# Fitting a minibinder to the protein component of ribonuclease P

The surface covered by our binder stretched across the target's exposed strands, onto neighbouring helices and into loops rich in lysine and arginine. The target was the ribonuclease P protein component of Leadbetterella byssophila, and the binder laid two helices across it.

Here is the target: MPNSLPATERLKSLKLIQKLFNRNNPSVSAYPLRAVIYRESSSEEPQYPQILITVSKRNFKKAVDRNHIKRQIREAYRMSKIQFPGNVILAFIYLSKDLPQKGQIKHLMPILLNKIKSV

And here is the 72-residue starting binder: MSVWDIVEAGFDAYYDVMDPAVDEEKKLVESGEYEEYEKLDEKSHDEAMKVMVEKVKELIKKYEEEQKKKNQ

Modelled complex:
């Protein structure tokens, strides 16, 4: 069992998870991606959001495939360089049971991010 | 149990609900029925989050009890 994180960091991660896993948080989708958005702050200072990415272990049993999908999502997000006012957490959920088509995630990310701006 | 086990179990619960809906979502998107896709996706996500939230709450309580015992 990994014990690489101090207790205070593990507790901070739990608080993050509880904030994000709330039925009242808005979400947007552009098949096959979904984003769940938590916006904590009343501050208007622009910041980069914290990112979580999930890919189903049931649908993708090979770690190499899951990591490939995650890398594509991370890269597509990083290319946007979008900041949001305040402390924002984004969870990207990959919903498809198929590996993404070439360029699919790259083309979807701007669409998804524009929807996030509207919430 | 670790924090990552809790996160993984939560998303497992989410996908348990979402996976059946995703098969239909794929068909709706491929046929250009985007309004029906949005309705199905929103309803399915809401149910999936309900299940996920309850699972995570349960496991967090368990994790916190384990941490208290370790610190005693």
């Amino acid at each position: 069992m990994p014990n690489s994180l101090p207790a205070t960091e593990r507790l901070k991660s739990l608080k993050l998870i509880q904030k994000l896993f709330n039925r009242n948080n808005p979400s947007v989708s552009a098949y096959p991606l979904r984003a769940v958005i938590y916006r904590e702050s009343s501050s208007e200072e622009p910041q980069y959001p914290q990112i979580l990415i999930t890919v189903s272990k049931r649908n993708f049993k090979k770690a190499v495939d899951r990591n490939h999908i995650k890398r594509q999502i991370r890269e597509a997000y990083r290319m946007s360089k979008i900041q949001f006012p305040g402390n924002v957490i984004l969870a990207f959920i990959y919903l498809s049971k198929d590996l993404p088509q070439k360029g699919q995630i790259k083309h979807l990310m701007p669409i998804l991010l524009n929807k996030i701006k509207s919430v | 149990m670790s924090v990552w086990d809790i996160v993984e179990a939560g998303f497992d619960a989410y996908y348990d609900v979402m996976d059946p809906a995703v098969d239909e979502e794929k068909k709706l998107v491929e046929s250009g029925e985007y309004e029906e896709y949005e309705k199905l996706d929103e309803k399915s996500h809401d149910e999936a989050m309900k299940v996920m939230v309850e699972k995570v709450k349960e496991l967090i309580k368990k994790y916190e009890e384990e941490q208290k015992k370790k610190n005693q």

We'll compare each candidate with the current lead, the best design up to that point. All the structures, and every verdict on whether binding rose, fell or held, were computed rather than measured.

## 1. Val3→Leu

The Val3→Leu candidate was set against the starting design, and its predicted binding was indistinguishable. Near the beginning of the binder's first helix, valine had touched target Arg10 and Leu14. The longer leucine kept only Leu14, and the starting design stayed in place.

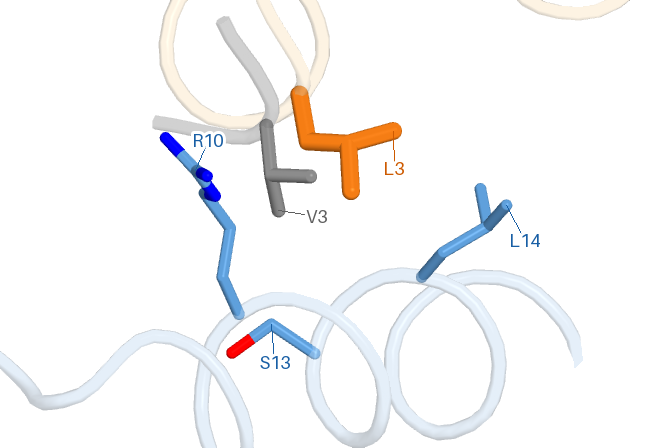
Val3→Leu beside target Arg10, Ser13 and Leu14, with the old side chain gray, the new one orange and target residues blue. Here and below, any dashes link polar atoms that lie close in one sampled model; the text counts only contacts that most of the models share.

## 2. Val3→Leu and Val29→Trp

With Val3→Leu and Val29→Trp, predicted affinity rose. Leucine traded target Arg10 and Leu14 for Lys12, Ser13 and Ile17. At the helix's other end, valine had reached only target Tyr31, whereas tryptophan's broad ring also covered Ala30 and Leu108. Leucine alone had made no difference, so tryptophan probably drove the gain, although leucine sat differently here. This became the current lead.

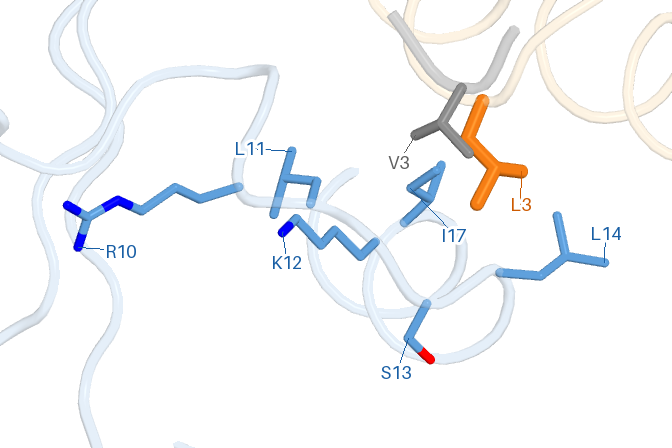
Val3→Leu with target Arg10, Lys12, Ser13, Leu14 and Ile17.

## 3. Asp41→Tyr and Val53→Ser

Bearing Asp41→Tyr and Val53→Ser, the binder was predicted to bind with unchanged strength. On its second helix, tyrosine replaced a hydrogen bond to target Ser29 and a salt bridge to Arg34 with packing against both. Serine left target Asn22, touched Arg23 and hydrogen-bonded to the Phe21 backbone. These trades may have balanced out, and neither was kept.

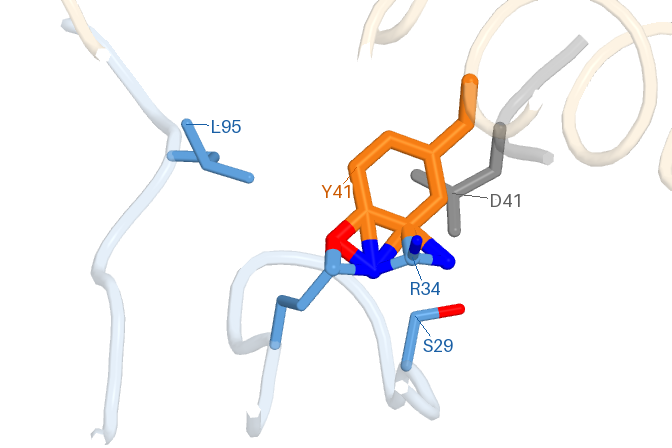
Asp41→Tyr with target Ser29, Arg34 and Leu95.

## 4. Asp41→Ser

The modelled grip of the Asp41→Ser candidate tightened. That may surprise you, because serine gave up aspartate's bonds to target Ser29 and Arg34 and only grazed them. But binder Glu25 now formed a salt bridge with that arginine. Perhaps a small, uncharged side chain fitted better while another acid supplied the charge. Serine was carried forward.

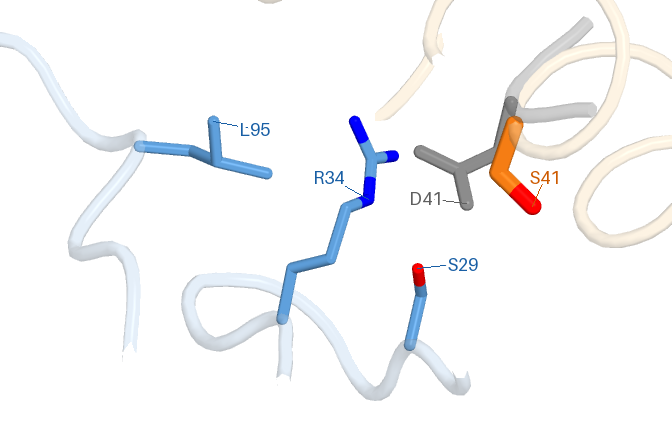
Asp41→Ser with target Ser29, Arg34 and Leu95.

## 5. Asp12→Ser, Glu25→Asp and Met49→Tyr

Honestly, Asp12→Ser, Glu25→Asp and Met49→Tyr together looked like a wash in the prediction. Binder position 12 hardly met target Arg58 either way, and the shorter acid at 25 lost the bridge to target Arg34. Tyrosine left target Phe21 for Asn22, Arg23 and Val36, adding hydrogen bonds to the target's backbone. Gains may have offset losses, and the current lead stood.

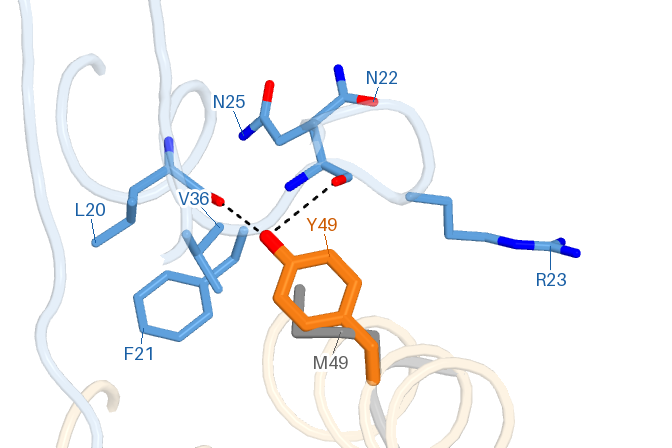
Met49→Tyr with target Leu20, Phe21, Asn22, Arg23 and Val36.

## 6. Tyr15→His and Asp19→Asn

Compared with the current lead, the candidate carrying Tyr15→His and Asp19→Asn came out level in computed binding. Midway along the first helix, histidine lost tyrosine's reach to target Ile93 and Tyr94, but hydrogen-bonded to Thr54 and stayed against Val55 and Ser56. Asparagine preserved aspartate's contacts with target Asn59 and Lys97, suggesting that these needed no charge. The pair was set aside.

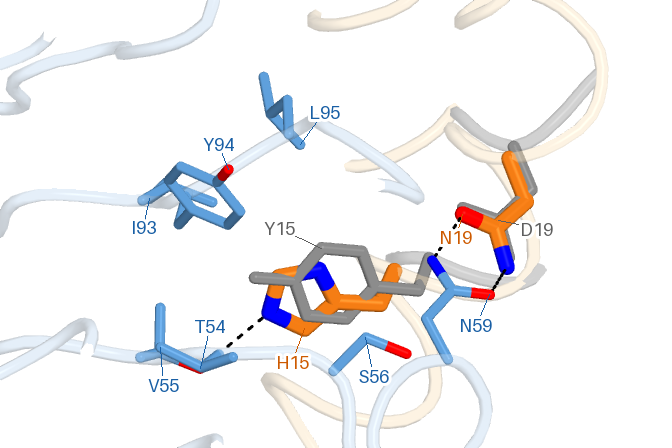
Tyr15→His and Asp19→Asn with target Thr54, Val55, Ser56, Asn59, Ile93 and Tyr94.

## 7. Trp4→Tyr, Asp46→Ile and Lys50→Asp

With Trp4→Tyr, Asp46→Ile and Lys50→Asp, predicted affinity stayed where it was. Binder position 4 had no lasting contact before or after. The salt bridge to target Arg23 moved from binder position 46 to 50, where an acid replaced a like-charged lysine. The arginine had simply changed partners, and nothing was kept.

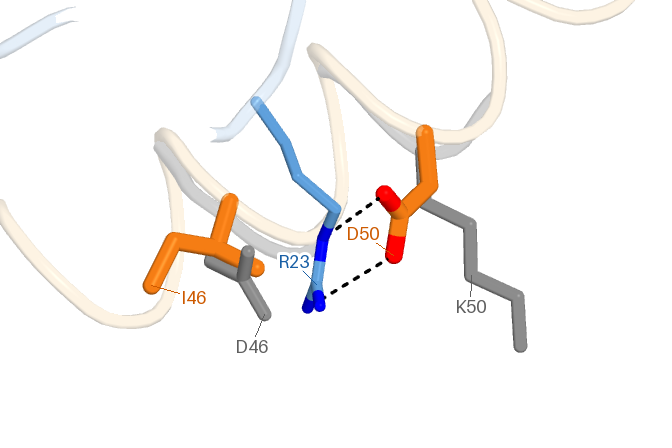
Lys50→Asp and Asp46→Ile with target Arg23.

## 8. Ala9→Gly, Tyr15→His and Met18→Ala

Bearing Ala9→Gly, Tyr15→His and Met18→Ala, the binder was predicted to bind more strongly. Its position 9 stayed clear of the target. Histidine again settled against target Thr54, Val55 and Ser56. Methionine had only brushed target Arg34 and Leu95, and alanine brushed just the latter.

Nearby, binder Asp19 lost target Lys97 but gained a hydrogen bond to Ser56, while binder Val22 and Asp23 gained packing against target Ser96 and Lys97, respectively. Smaller side chains may have let the helix seat better, but we can't credit any one mutation. All three entered the current lead.

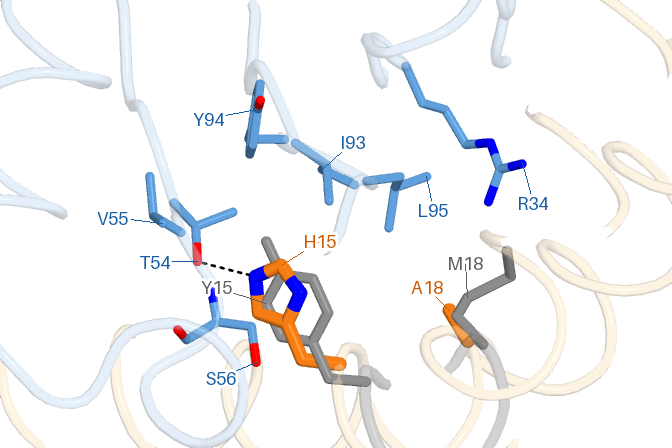
Tyr15→His and Met18→Ala with target Arg34, Thr54, Val55, Ser56, Ile93 and Leu95.

## 9. Glu38→Gln

The predicted grip of the Glu38→Gln candidate neither tightened nor loosened. On the second helix, the neutral amide lost glutamate's salt bridge to target Lys115. That bridge was apparently worth little, as is common where water competes for the charges. Glutamate stayed.

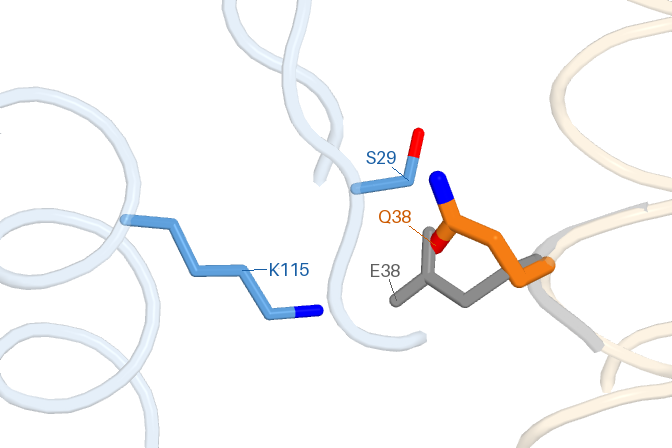
Glu38→Gln with target Ser29 and Lys115.

## 10. Val53→Lys

Frankly, Val53→Lys looked like a draw in computed binding. Valine had skimmed the target loop from Phe21 to Arg23, whereas lysine lay against Asn22 and Arg23 and hydrogen-bonded to Asn24. However, binder Met49 and Lys50 lost their packing with that arginine, possibly cancelling the gain. Valine was retained.

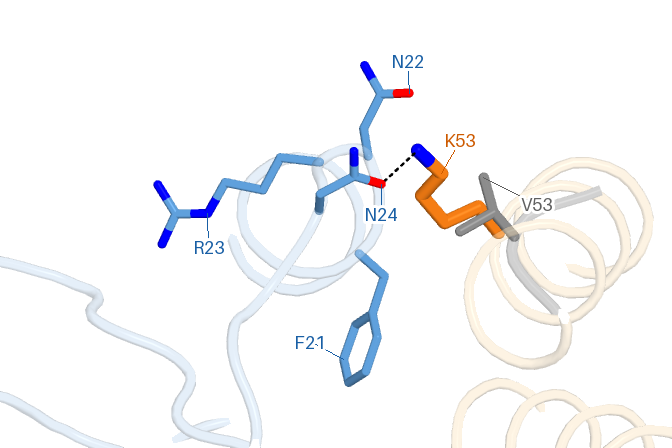
Val53→Lys with target Phe21, Asn22, Arg23 and Asn24.

## 11. Ala18→Asp

The Ala18→Asp candidate was set against the current lead, and its predicted binding was inferior. Alanine had lightly touched target Leu95, while aspartate found no stable partner. Binder Val22 and Asp23 also lost packing around target Ser96 and Lys97. A charge near a hydrophobic leucine may have unsettled this stretch, and the mutation was dropped.

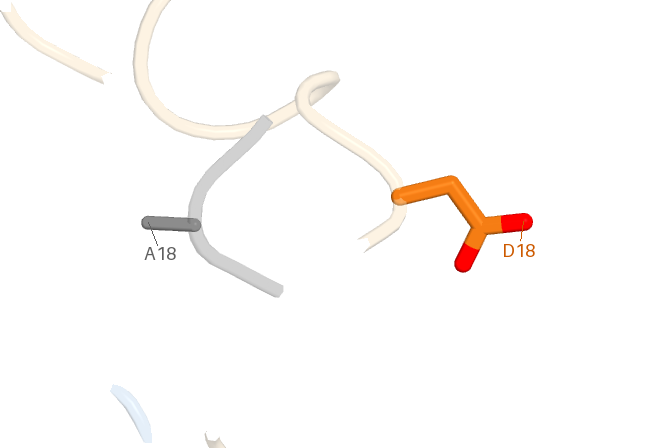
Ala18→Asp, with the old binder laid onto the new pose and no target residue near enough to draw.

## 12. Ile6→Asp and Asp23→Trp

With Ile6→Asp and Asp23→Trp, predicted affinity fell. Isoleucine had bordered target Leu14 and Ile17. Aspartate held neither, and binder Leu3 lost both as well. Tryptophan gave up the salt bridge to target Lys97 without finding another contact. Charge beside a hydrophobic patch is a plausible cause, though either mutation could have contributed. Both were discarded.

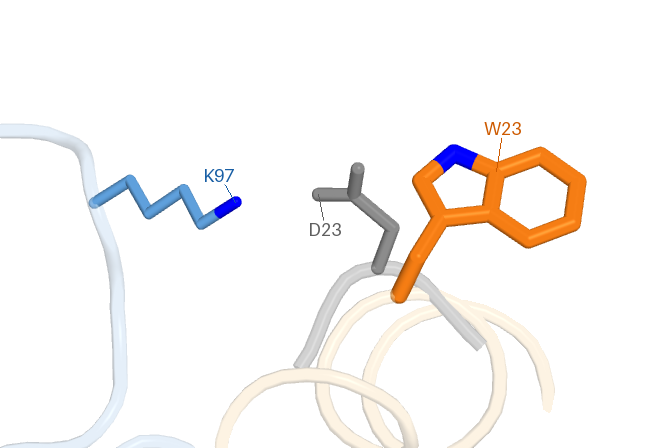
Asp23→Trp with target Lys97.

## 13. Asp23→Lys and Ser44→Asn

Carrying Asp23→Lys and Ser44→Asn, the binder was expected to bind about as strongly as before. Lysine lost the bridge to target Lys97, and asparagine lost serine's faint touch on target Arg34. Even a charge reversal was tolerated in this pair, suggesting that the bridge was dispensable. The current lead remained.

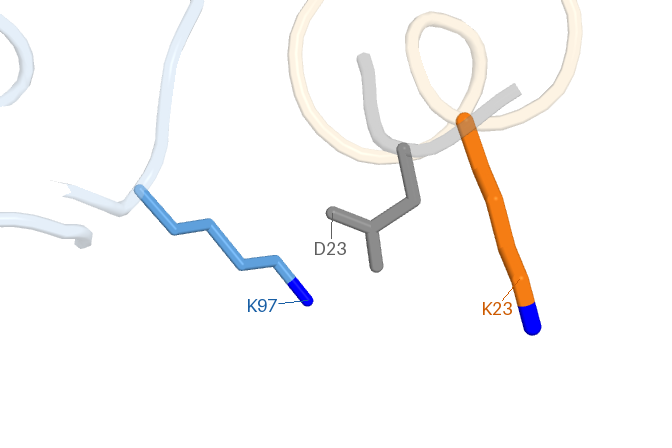
Asp23→Lys with target Lys97.

## 14. Asp23→Glu and Lys26→Arg

The modelled grip of the candidate with Asp23→Glu and Lys26→Arg held steady. Both mutations conserved charge, yet the salt bridges to target Lys97 and Asp98 disappeared, a reminder that geometry matters too. Arginine still rested on target Tyr31. Neither mutation was adopted.

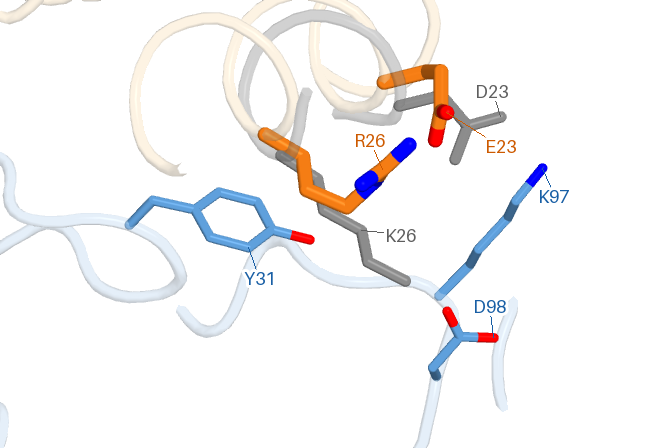
Lys26→Arg and Asp23→Glu with target Tyr31, Lys97 and Asp98.

## 15. Lys26→Ala and Val53→Tyr

Honestly, Lys26→Ala with Val53→Tyr looked like no change in predicted binding. Alanine lost the bridge to target Asp98 but still met Tyr31, so packing may have been all that position needed. Tyrosine, for all its bulk, stayed as peripheral as valine, just grazing target Phe21. The pair went no further.

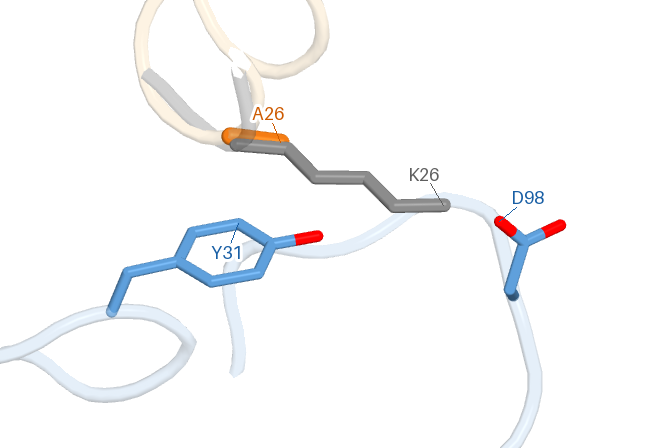
Lys26→Ala with target Tyr31 and Asp98.

## 16. Asp23→Ala

Weighed against the current lead, Asp23→Ala was indistinguishable in computed binding. This single mutation removed both the packing and the salt bridge with target Lys97 at no apparent cost. That points toward Ile6→Asp as the trouble in candidate 12, although a penalty from the bulky tryptophan remains possible. Aspartate stayed.

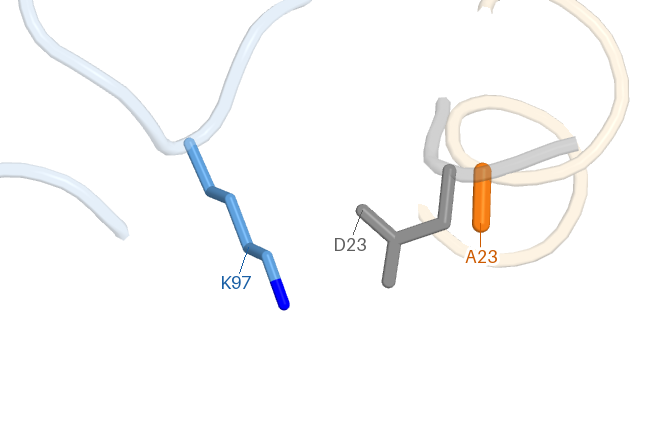
Asp23→Ala with target Lys97.

## 17. Glu8→Arg

With Glu8→Arg, predicted affinity did not shift appreciably. Early in the first helix, a salt bridge to target Lys57 became a meeting of two positive charges. You might expect a penalty, and the contacts don't explain its absence. The current lead was unchanged.

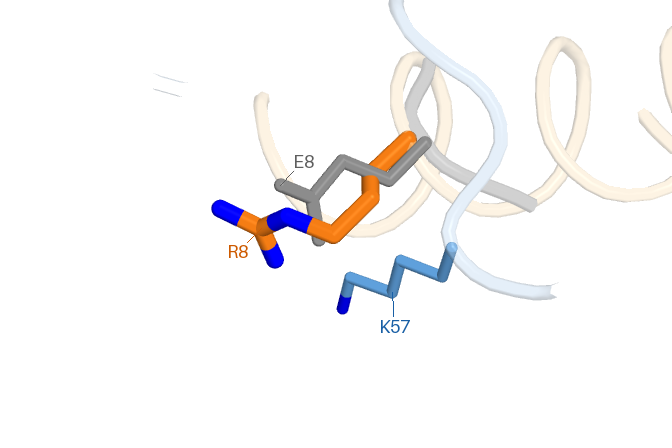
Glu8→Arg with target Lys57.

## 18. Asp19→Asn, Val22→Leu and Ser41→Ala

Bearing Asp19→Asn, Val22→Leu and Ser41→Ala, the binder kept the same predicted strength. Asparagine retained the hydrogen bond to target Asn59 but lost the one to Ser56. Leucine covered target Leu95, Ser96 and Lys97, just as valine had. Alanine lost a backbone hydrogen bond to target Arg34 but, like serine, was small and uncharged, which may have sufficed. None was carried forward.

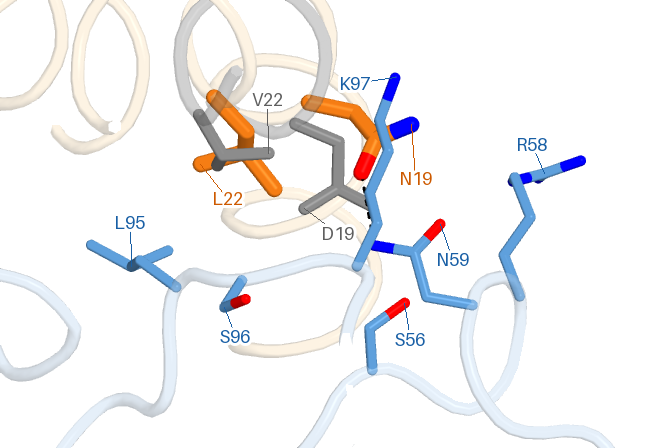
Val22→Leu and Asp19→Asn with target Ser56, Asn59, Leu95, Ser96 and Lys97.

## What this target wants from a binder

The best design overall was candidate 8, predicted to bind far better than the starting design. It carried Val3→Leu, Ala9→Gly, Tyr15→His, Met18→Ala, Val29→Trp and Asp41→Ser.

Here is its sequence: MSLWDIVEGGFDAYHDVADPAVDEEKKLWESGEYEEYEKLSEKSHDEAMKVMVEKVKELIKKYEEEQKKKNQ

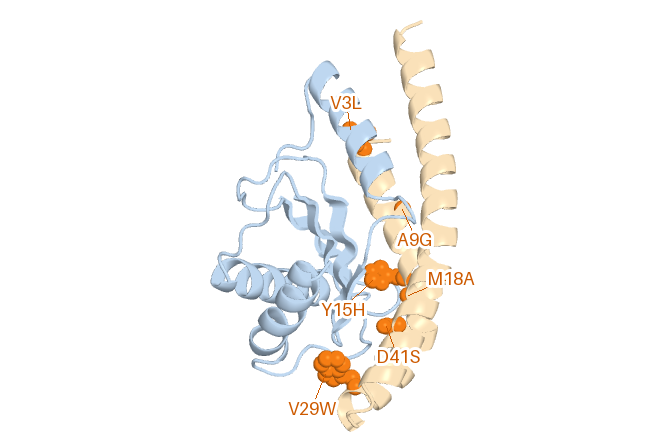
The final complex, with the target pale blue, the binder pale orange and side chains that differ from the start as orange spheres.

So what should you take away? The predictions favored hydrophobic packing at both ends of the binder's first helix: an aliphatic residue at position 3 against target Leu14 and Ile17, and a broad aromatic at binder position 29 against target Ala30, Tyr31 and Leu108. Binder Val7, Phe11, Met52 and Val56 surrounded target Phe21, while binder Tyr37 and His45 lay along target Ser27 to Tyr31. Those six were never mutated, so their importance is inferred from structure alone.

Across the middle, the predictions favored compact side chains. Binder position 41 did best when small and uncharged, and histidine at 15 with alanine at 18 and glycine at 9 helped as a group.

Although this surface carried plenty of positive charge, the salt bridges from binder positions 8, 23, 26 and 38 could each be lost without a predicted penalty. Both candidates that fell behind put aspartate near hydrophobic target residues, at binder position 18 and, with less certain blame, at 6. The predictions therefore favored keeping those positions nonpolar, and attending to fit before adding charge.